# Side-chain requirements of a minibinder against a bacterial VapC family toxin

The target is a VapC family toxin of a bacterial type II toxin-antitoxin system.

Target sequence: MSLLLDTHAFAWFFLGTGLPRSVRELIEDYEAEIFVSAISAYEIALKYRLGLWPDAGPLVAEFDILTEQAHFQTLDVCAHHAIRAGLLATVHRDPFDRIIVAQAGAERLRIVSKDRQLGALGAEVVWV

Starting binder: QREEETEAERRRRRRERRRGRSPETRIFIRGVRAFLQLYRKARKKSGDPEDDESDNEEFRSFLERLLEEIRR

Co-folded model of the target and the binder:
């Protein structure tokens, strides 16, 4: 199963809060192929810099080691992803969500997210 | 005596080997969570931010020690 973590699911996985056990176990399954978007790294860094997410500082500081050791694959955001995100036909305004949904569609990934409303953007959303 | 394993036994063994992340990965993740939970509590966030660069250096050092222990 190939899964793209949204920003909060990624962060909560390392912070040890916010994920139900079943979701954490899904991400930890050896057969699961786990992706995280580069746009999530940007979102975490931005929210940390703005003081909106102070607990995320270690995730910003060591993003590469954490993702590498967890065997997550980082997805670059290419122009095609950005164009696809800009063209999504909904009123949803969060550009981070739009990029993540567009990447999931282009790469045929299911999204791990607590926000089931991402389905309105066309995503397949996984959350127990 | 029988030296060959059945196909069902091979499939079960593969599932068992592939179930969950490797032991090293699981230990790493658990160590990170433990550190970050204790770190948050120890900072207490008494209303004043501490030196973030010093905190980041402490976390980096912890990660290095953790990885050395796992790979021993």
């Amino acid at each position: 199963m190939s899964l793209l973590l949204d920003t909060h699911a990624f962060a909560w996985f390392f912070l040890g809060t916010g994920l139900p056990r079943s979701v954490r176990e899904l991400i930890e399954d050896y057969e699961a192929e786990i992706f995280v978007s580069a746009i999530s790294a940007y979102e975490i860094a931005l929210k940390y810099r703005l003081g909106l997410w102070p607990d995320a500082g270690p995730l910003v500081a060591e993003f590469d080691i954490l993702t590498e050791q967890a065997h997550f694959q980082t997805l670059d955001v290419c122009a095609h992803h950005a164009i696809r995100a800009g063209l999504l036909a909904t009123v949803h305004r969060d550009p981070f969500d739009r990029i993540i949904v567009a990447q999931a569609g282009a790469e045929r990934l299911r999204i791990v997210s607590k926000d089931r409303q991402l389905g309105a953007l066309g995503a397949e959303v996984v959350w127990v | 005596q029988r030296e060959e394993e059945t196909e069902a036994e091979r499939r079960r063994r593969r599932r068992e080997r592939r179930r969950g992340r490797s032991p090293e990965t699981r230990i790493f993740i658990r160590g990170v969570r433990a550190f970050l939970q204790l770190y948050r509590k120890a900072r207490k966030k008494s209303g004043d931010p501490e030196d973030d660069e010093s905190d980041n250096e402490e976390f980096r050092s912890f990660l290095e020690r953790l990885l050395e222990e796992i790979r021993r």

All structures here are modelled, and every effect on binding is a computed estimate that no experiment has tested.

## 1. Binder positions 36 and 39

As a variant of the incumbent (the best design so far, initially the starting binder), the mutant L36->P, Y39->N is predicted to bind far more weakly. In the binder's first helix, L36 lies against target F14, L15 and P58, and Y39 also covers P58. The mutant cannot be placed reliably. Proline probably disrupts the helix and asparagine offers little nonpolar surface, although their effects cannot be separated.

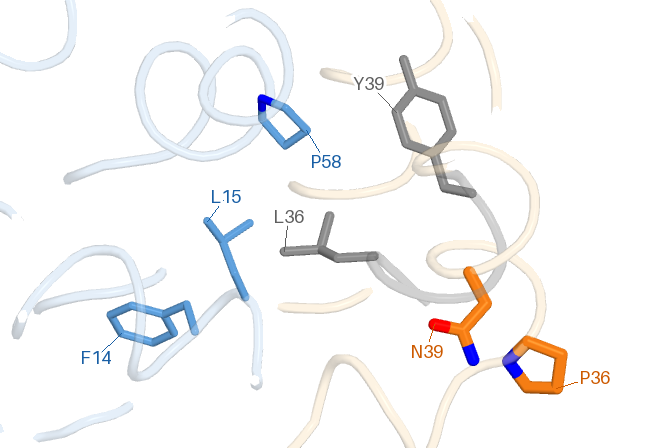
L36->P and Y39->N overlaid on the incumbent's pose near target F14, L15 and P58, with old side chains gray, new ones orange and target residues blue. In every panel, a dashed line is a polar contact in that particular model; the text counts only contacts that most of the models share.

## 2. Binder positions 28 and 33

Carrying F28->Q and R33->W, the binder forms a much weaker predicted interaction than the incumbent. F28 rests against target L66 and Q69, while R33 hydrogen-bonds to the target's F13 backbone and forms a salt bridge with its E28. No dependable binding mode emerges, plausibly because glutamine gives up aromatic packing and tryptophan cannot supply the charge.

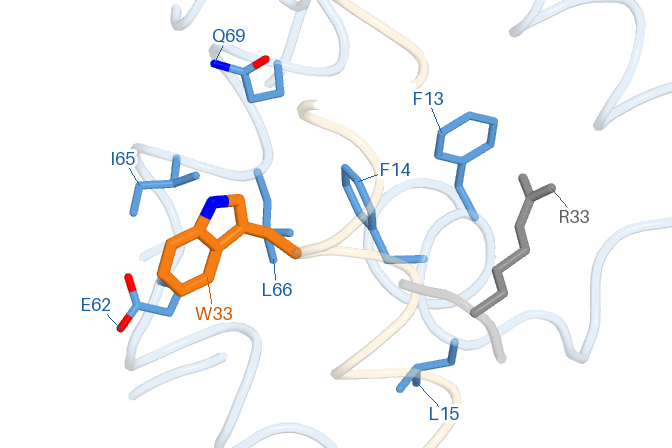
R33->W overlaid on the incumbent's pose, with target F13, F14, L15 and L66.

## 3. Binder positions 28 and 67

Due to F28->Y and L67->I, the modelled interaction is severely undermined. F28 and the second helix's L67 both originally meet target Q69, but the mutant's placement is uncertain. The contacts do not explain so large a loss from such conservative mutations.

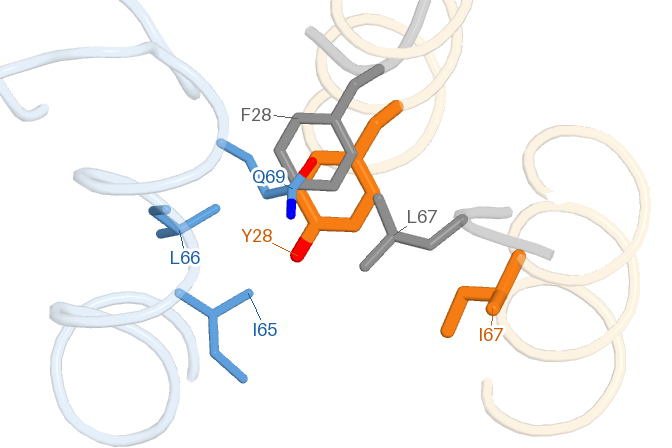
F28->Y and L67->I with target I65, L66 and Q69.

## 4. Binder positions 28 and 40

The mutant F28->Y, R40->I is expected to bind about as well as the incumbent, which stays. Y28 keeps target Q69 but leaves L66, which binder L63 now touches. I40 still meets target D55, without arginine's salt bridge. Tyrosine can therefore be accommodated, and this salt bridge appears dispensable here.

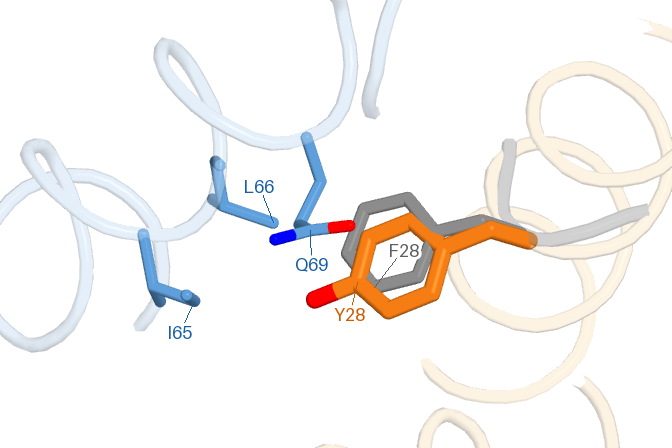
F28->Y with target I65, L66 and Q69.

## 5. Binder position 67

Carrying L67->I, the binder forms a stronger predicted interaction and becomes the incumbent. Isoleucine touches target Q69 just as leucine does. The gains are distant: binder R17 hydrogen-bonds through backbone to target Y30, R19 pairs with target E33, and R21 reaches the target's I27 backbone. The branched side chain may subtly reseat the binder. Why it fares so poorly alongside F28->Y in mutant 3 remains unexplained.

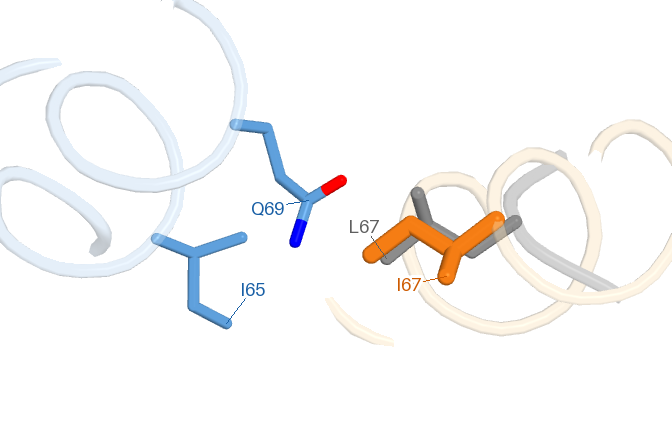
L67->I with target I65 and Q69.

## 6. Binder positions 43 and 60

Due to R43->T and R60->M, the computed interaction is greatly weakened. In the incumbent, R43 of the first helix forms a salt bridge with target D55, and R60 of the second with target E62. Neither replacement is charged, and the model finds no convincing arrangement, suggesting that at least one arginine matters.

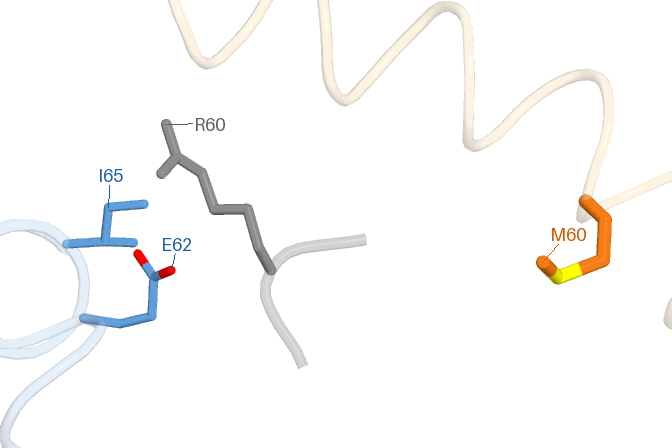
R60->M overlaid on the incumbent's pose, with target E62 and I65.

## 7. Binder positions 16 and 26

As a variant of the incumbent, E16->Y with R26->K is a roughly equal binder in the predictions and is not retained. E16 only grazes target Y30, whereas Y16 makes a backbone hydrogen bond with it. K26 stays against target E28 but loses arginine's hydrogen bond to that backbone, and binder R19 releases target E33. These exchanges may cancel or simply count for little.

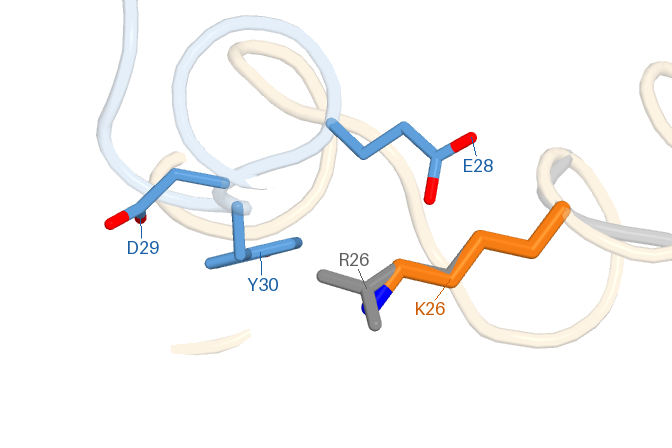
R26->K with target E28, D29 and Y30.

## 8. Binder position 29

Carrying I29->E, the binder has a far weaker predicted interaction than the incumbent. I29, in the first helix, sits against target F13, and the mutant has no trustworthy docked position. A carboxylate beside this aromatic ring would probably shed water without finding a compensating partner. As a lone mutation, it gives direct evidence of this position's importance.

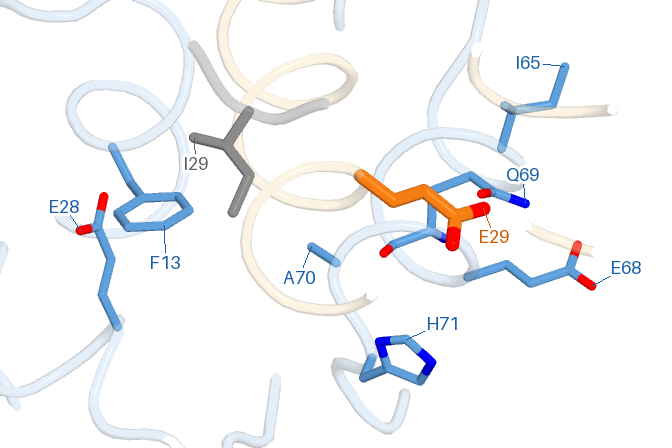
I29->E overlaid on the incumbent's pose, with target F13, E28, A70 and H71.

## 9. Binder positions 20 and 67

Due to G20->M and I67->F, the predicted interaction is weakened. M20 exchanges glycine's backbone hydrogen bond with target Y30 for contact with target I34 and H71, while F67 adds target I65 to Q69. The polar contacts that binder R17, R19 and R21 gain in mutant 5 disappear. The added bulk may displace the binder, outweighing the new packing.

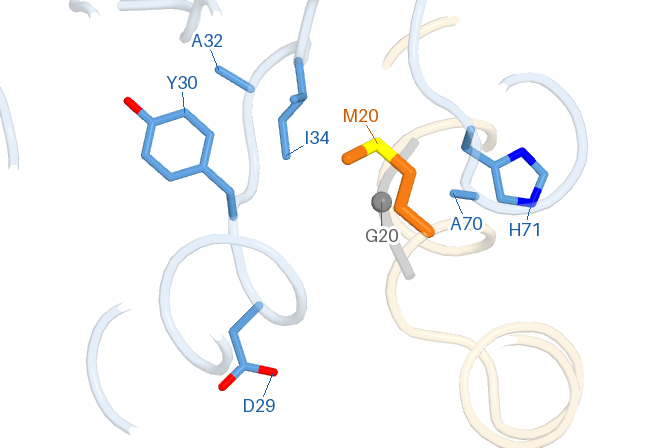
G20->M with target Y30, I34 and H71.

## 10. Binder position 5

The mutant E5->A is computed to be about as effective as the incumbent and is set aside. Neither side chain in this N-terminal loop touches the target consistently. The contacts of binder R17 with target Y30 and binder R19 with target E33 lapse without evident cost, so they are unlikely to account for the gain in mutant 5.

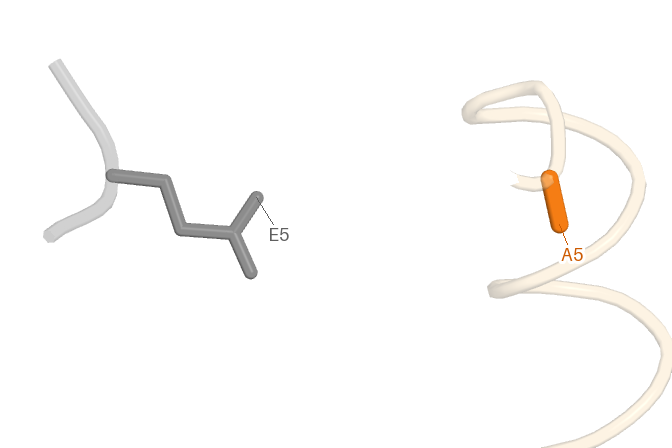
E5->A with the old binder overlaid on the new pose and no target residue close enough to draw.

## 11. Binder positions 33 and 40

Carrying R33->L and R40->A, the binder is predicted to interact far more weakly, and its position becomes unresolved. Leucine cannot reproduce R33's hydrogen bond to target F13 or its salt bridge to target E28, and alanine shortens the side chain facing target D55. Mutant 4 tolerates another replacement of R40, which casts suspicion on R33, but neither mutation is isolated.

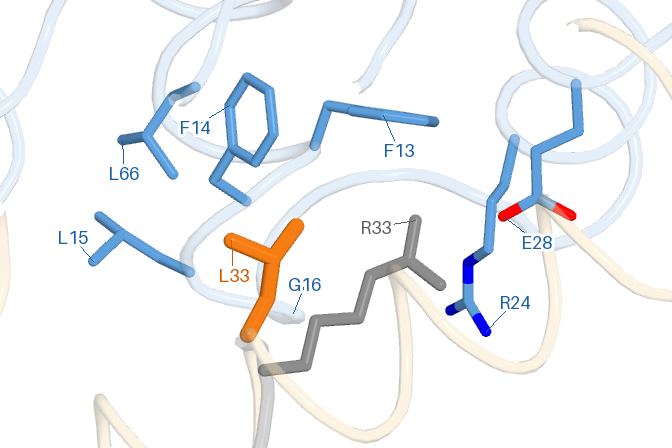
R33->L overlaid on the incumbent's pose, with target F13, F14, R24 and E28.

## 12. Binder positions 21 and 40

Due to R21->L and R40->L, the modelled interaction is undermined. R21 hydrogen-bonds to the backbone of target I27, D29, A32, A70 and H71, whereas leucine merely touches target E28. L40 adds target P58 to D55, but binder V32 and L36 leave target F14. Both the lost hydrogen bonds and the looser nonpolar packing may contribute.

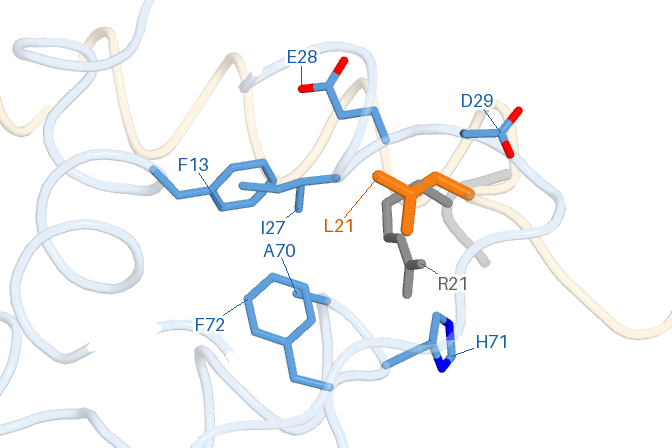
R21->L with target I27, E28, D29, A70 and H71.

## 13. Binder positions 17 and 36

As a variant of the incumbent, R17->W with L36->V is a much weaker predicted binder. W17 loses the backbone hydrogen bond with target Y30 and finds no stable substitute. V36 retains target L15 and P58 but no longer reaches F14. A shorter side chain may underfill this hydrophobic patch, though the tryptophan could share responsibility.

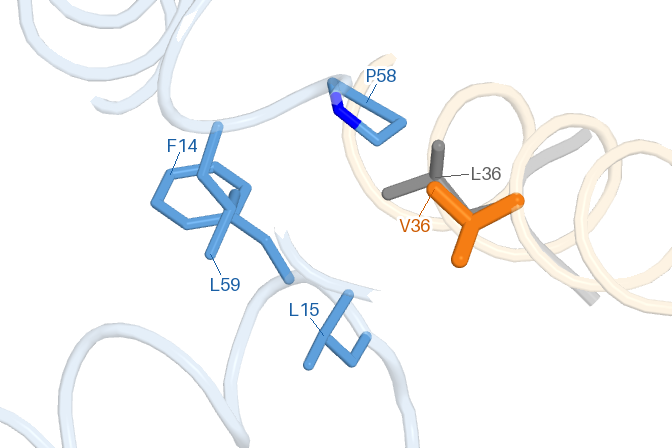
L36->V with target F14, L15, P58 and L59.

## 14. Binder positions 21 and 43

Carrying R21->H and R43->L, the binder forms a far weaker computed interaction. H21 touches target E28 but makes none of arginine's backbone hydrogen bonds, presumably lacking its reach. L43 stays beside target P54 without the salt bridge to D55. Polar anchors thus vanish at two separate sites, and either loss could matter.

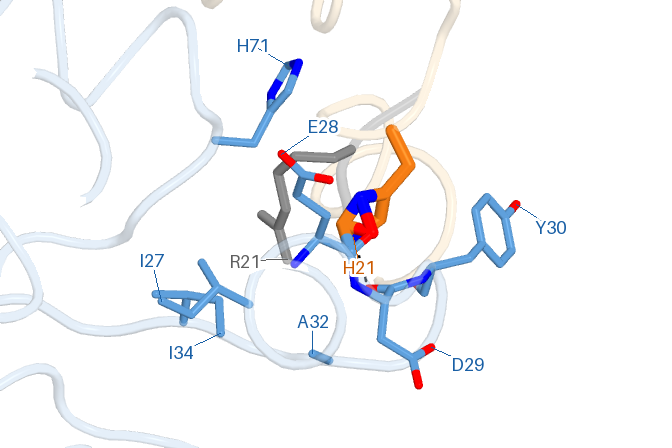
R21->H with target I27, E28, D29, A32 and H71.

## 15. Binder positions 32 and 56

Due to V32->I and N56->T, the expected interaction is sharply weakened. V32 fits against target F14 and L66, and N56, in the second helix, meets target A61. The mutant cannot be oriented with confidence. Isoleucine might crowd a snug site, or threonine might suit the helix poorly, but the contacts cannot decide.

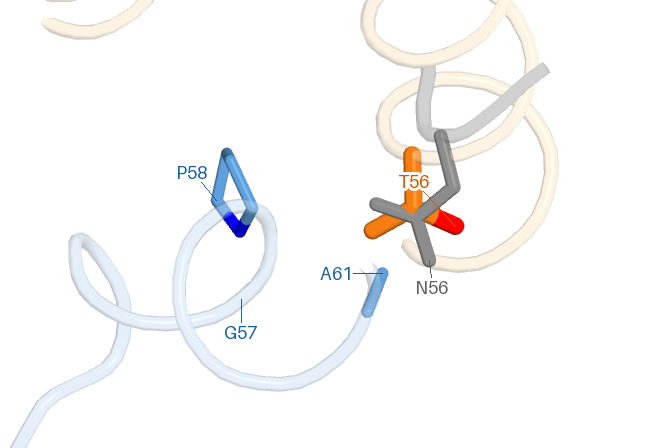
N56->T with target G57, P58 and A61.

## 16. Binder positions 22 and 56

The mutant S22->A, N56->I is predicted to bind more strongly and replaces the incumbent. A22 gives up serine's marginal contact with target Y30. I56 shifts from target A61 to G57 and P58, where a nonpolar side chain plausibly suits the proline ring. Binder R15 gains a salt bridge with target E31, and R18 bonds to the target's Y30 backbone as R17 and G20 release it. Neither mutation can be credited alone.

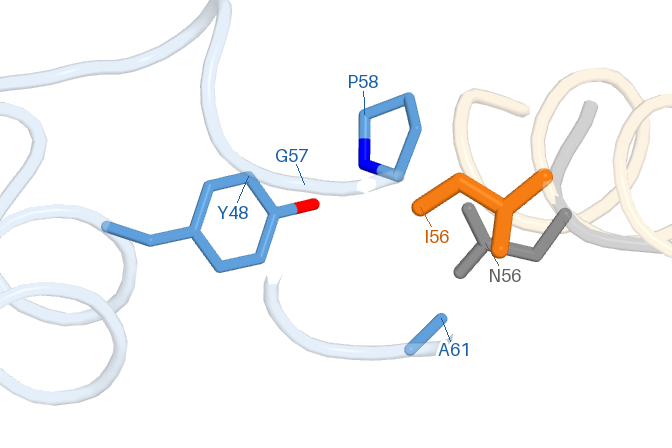
N56->I with target Y48, G57, P58 and A61.

## What the target asks of a binder

The best design carries S22->A, N56->I and L67->I, and is predicted to bind far better than the starting binder, with a confidently modelled interface.

Final binder: QREEETEAERRRRRRERRRGRAPETRIFIRGVRAFLQLYRKARKKSGDPEDDESDIEEFRSFLERLIEEIRR

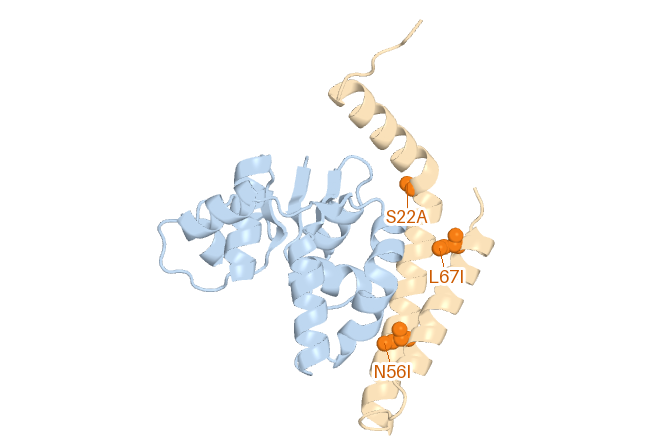
The final complex, with the target pale blue, the binder pale orange and side chains that differ from the start as orange spheres.

The predictions favor a hydrophobic core in which binder F28, I29, V32, L36, Y39 and F59 cover target F13, F14, L15, P58 and L66. Isoleucine is favored at binder position 67, beside target Q69, and at 56, beside target P58, although the latter is tested only with A22.

Around this core, they favor arginines facing acidic residues: binder R33 with target E28, R43 with D55, and R60 with E62. R21 also appears worth keeping, although its backbone hydrogen bonds do not persist in the final model. The evidence for all these arginines comes from paired mutations. Binder positions 5, 16, 26 and 40 appear more permissive.

The clearest thing to avoid is a negative charge at binder position 29. The predictions also disfavor mutants with proline or valine at 36, added bulk at both 20 and 67, or Y28 together with I67, so even conservative mutations need to be assessed in combination.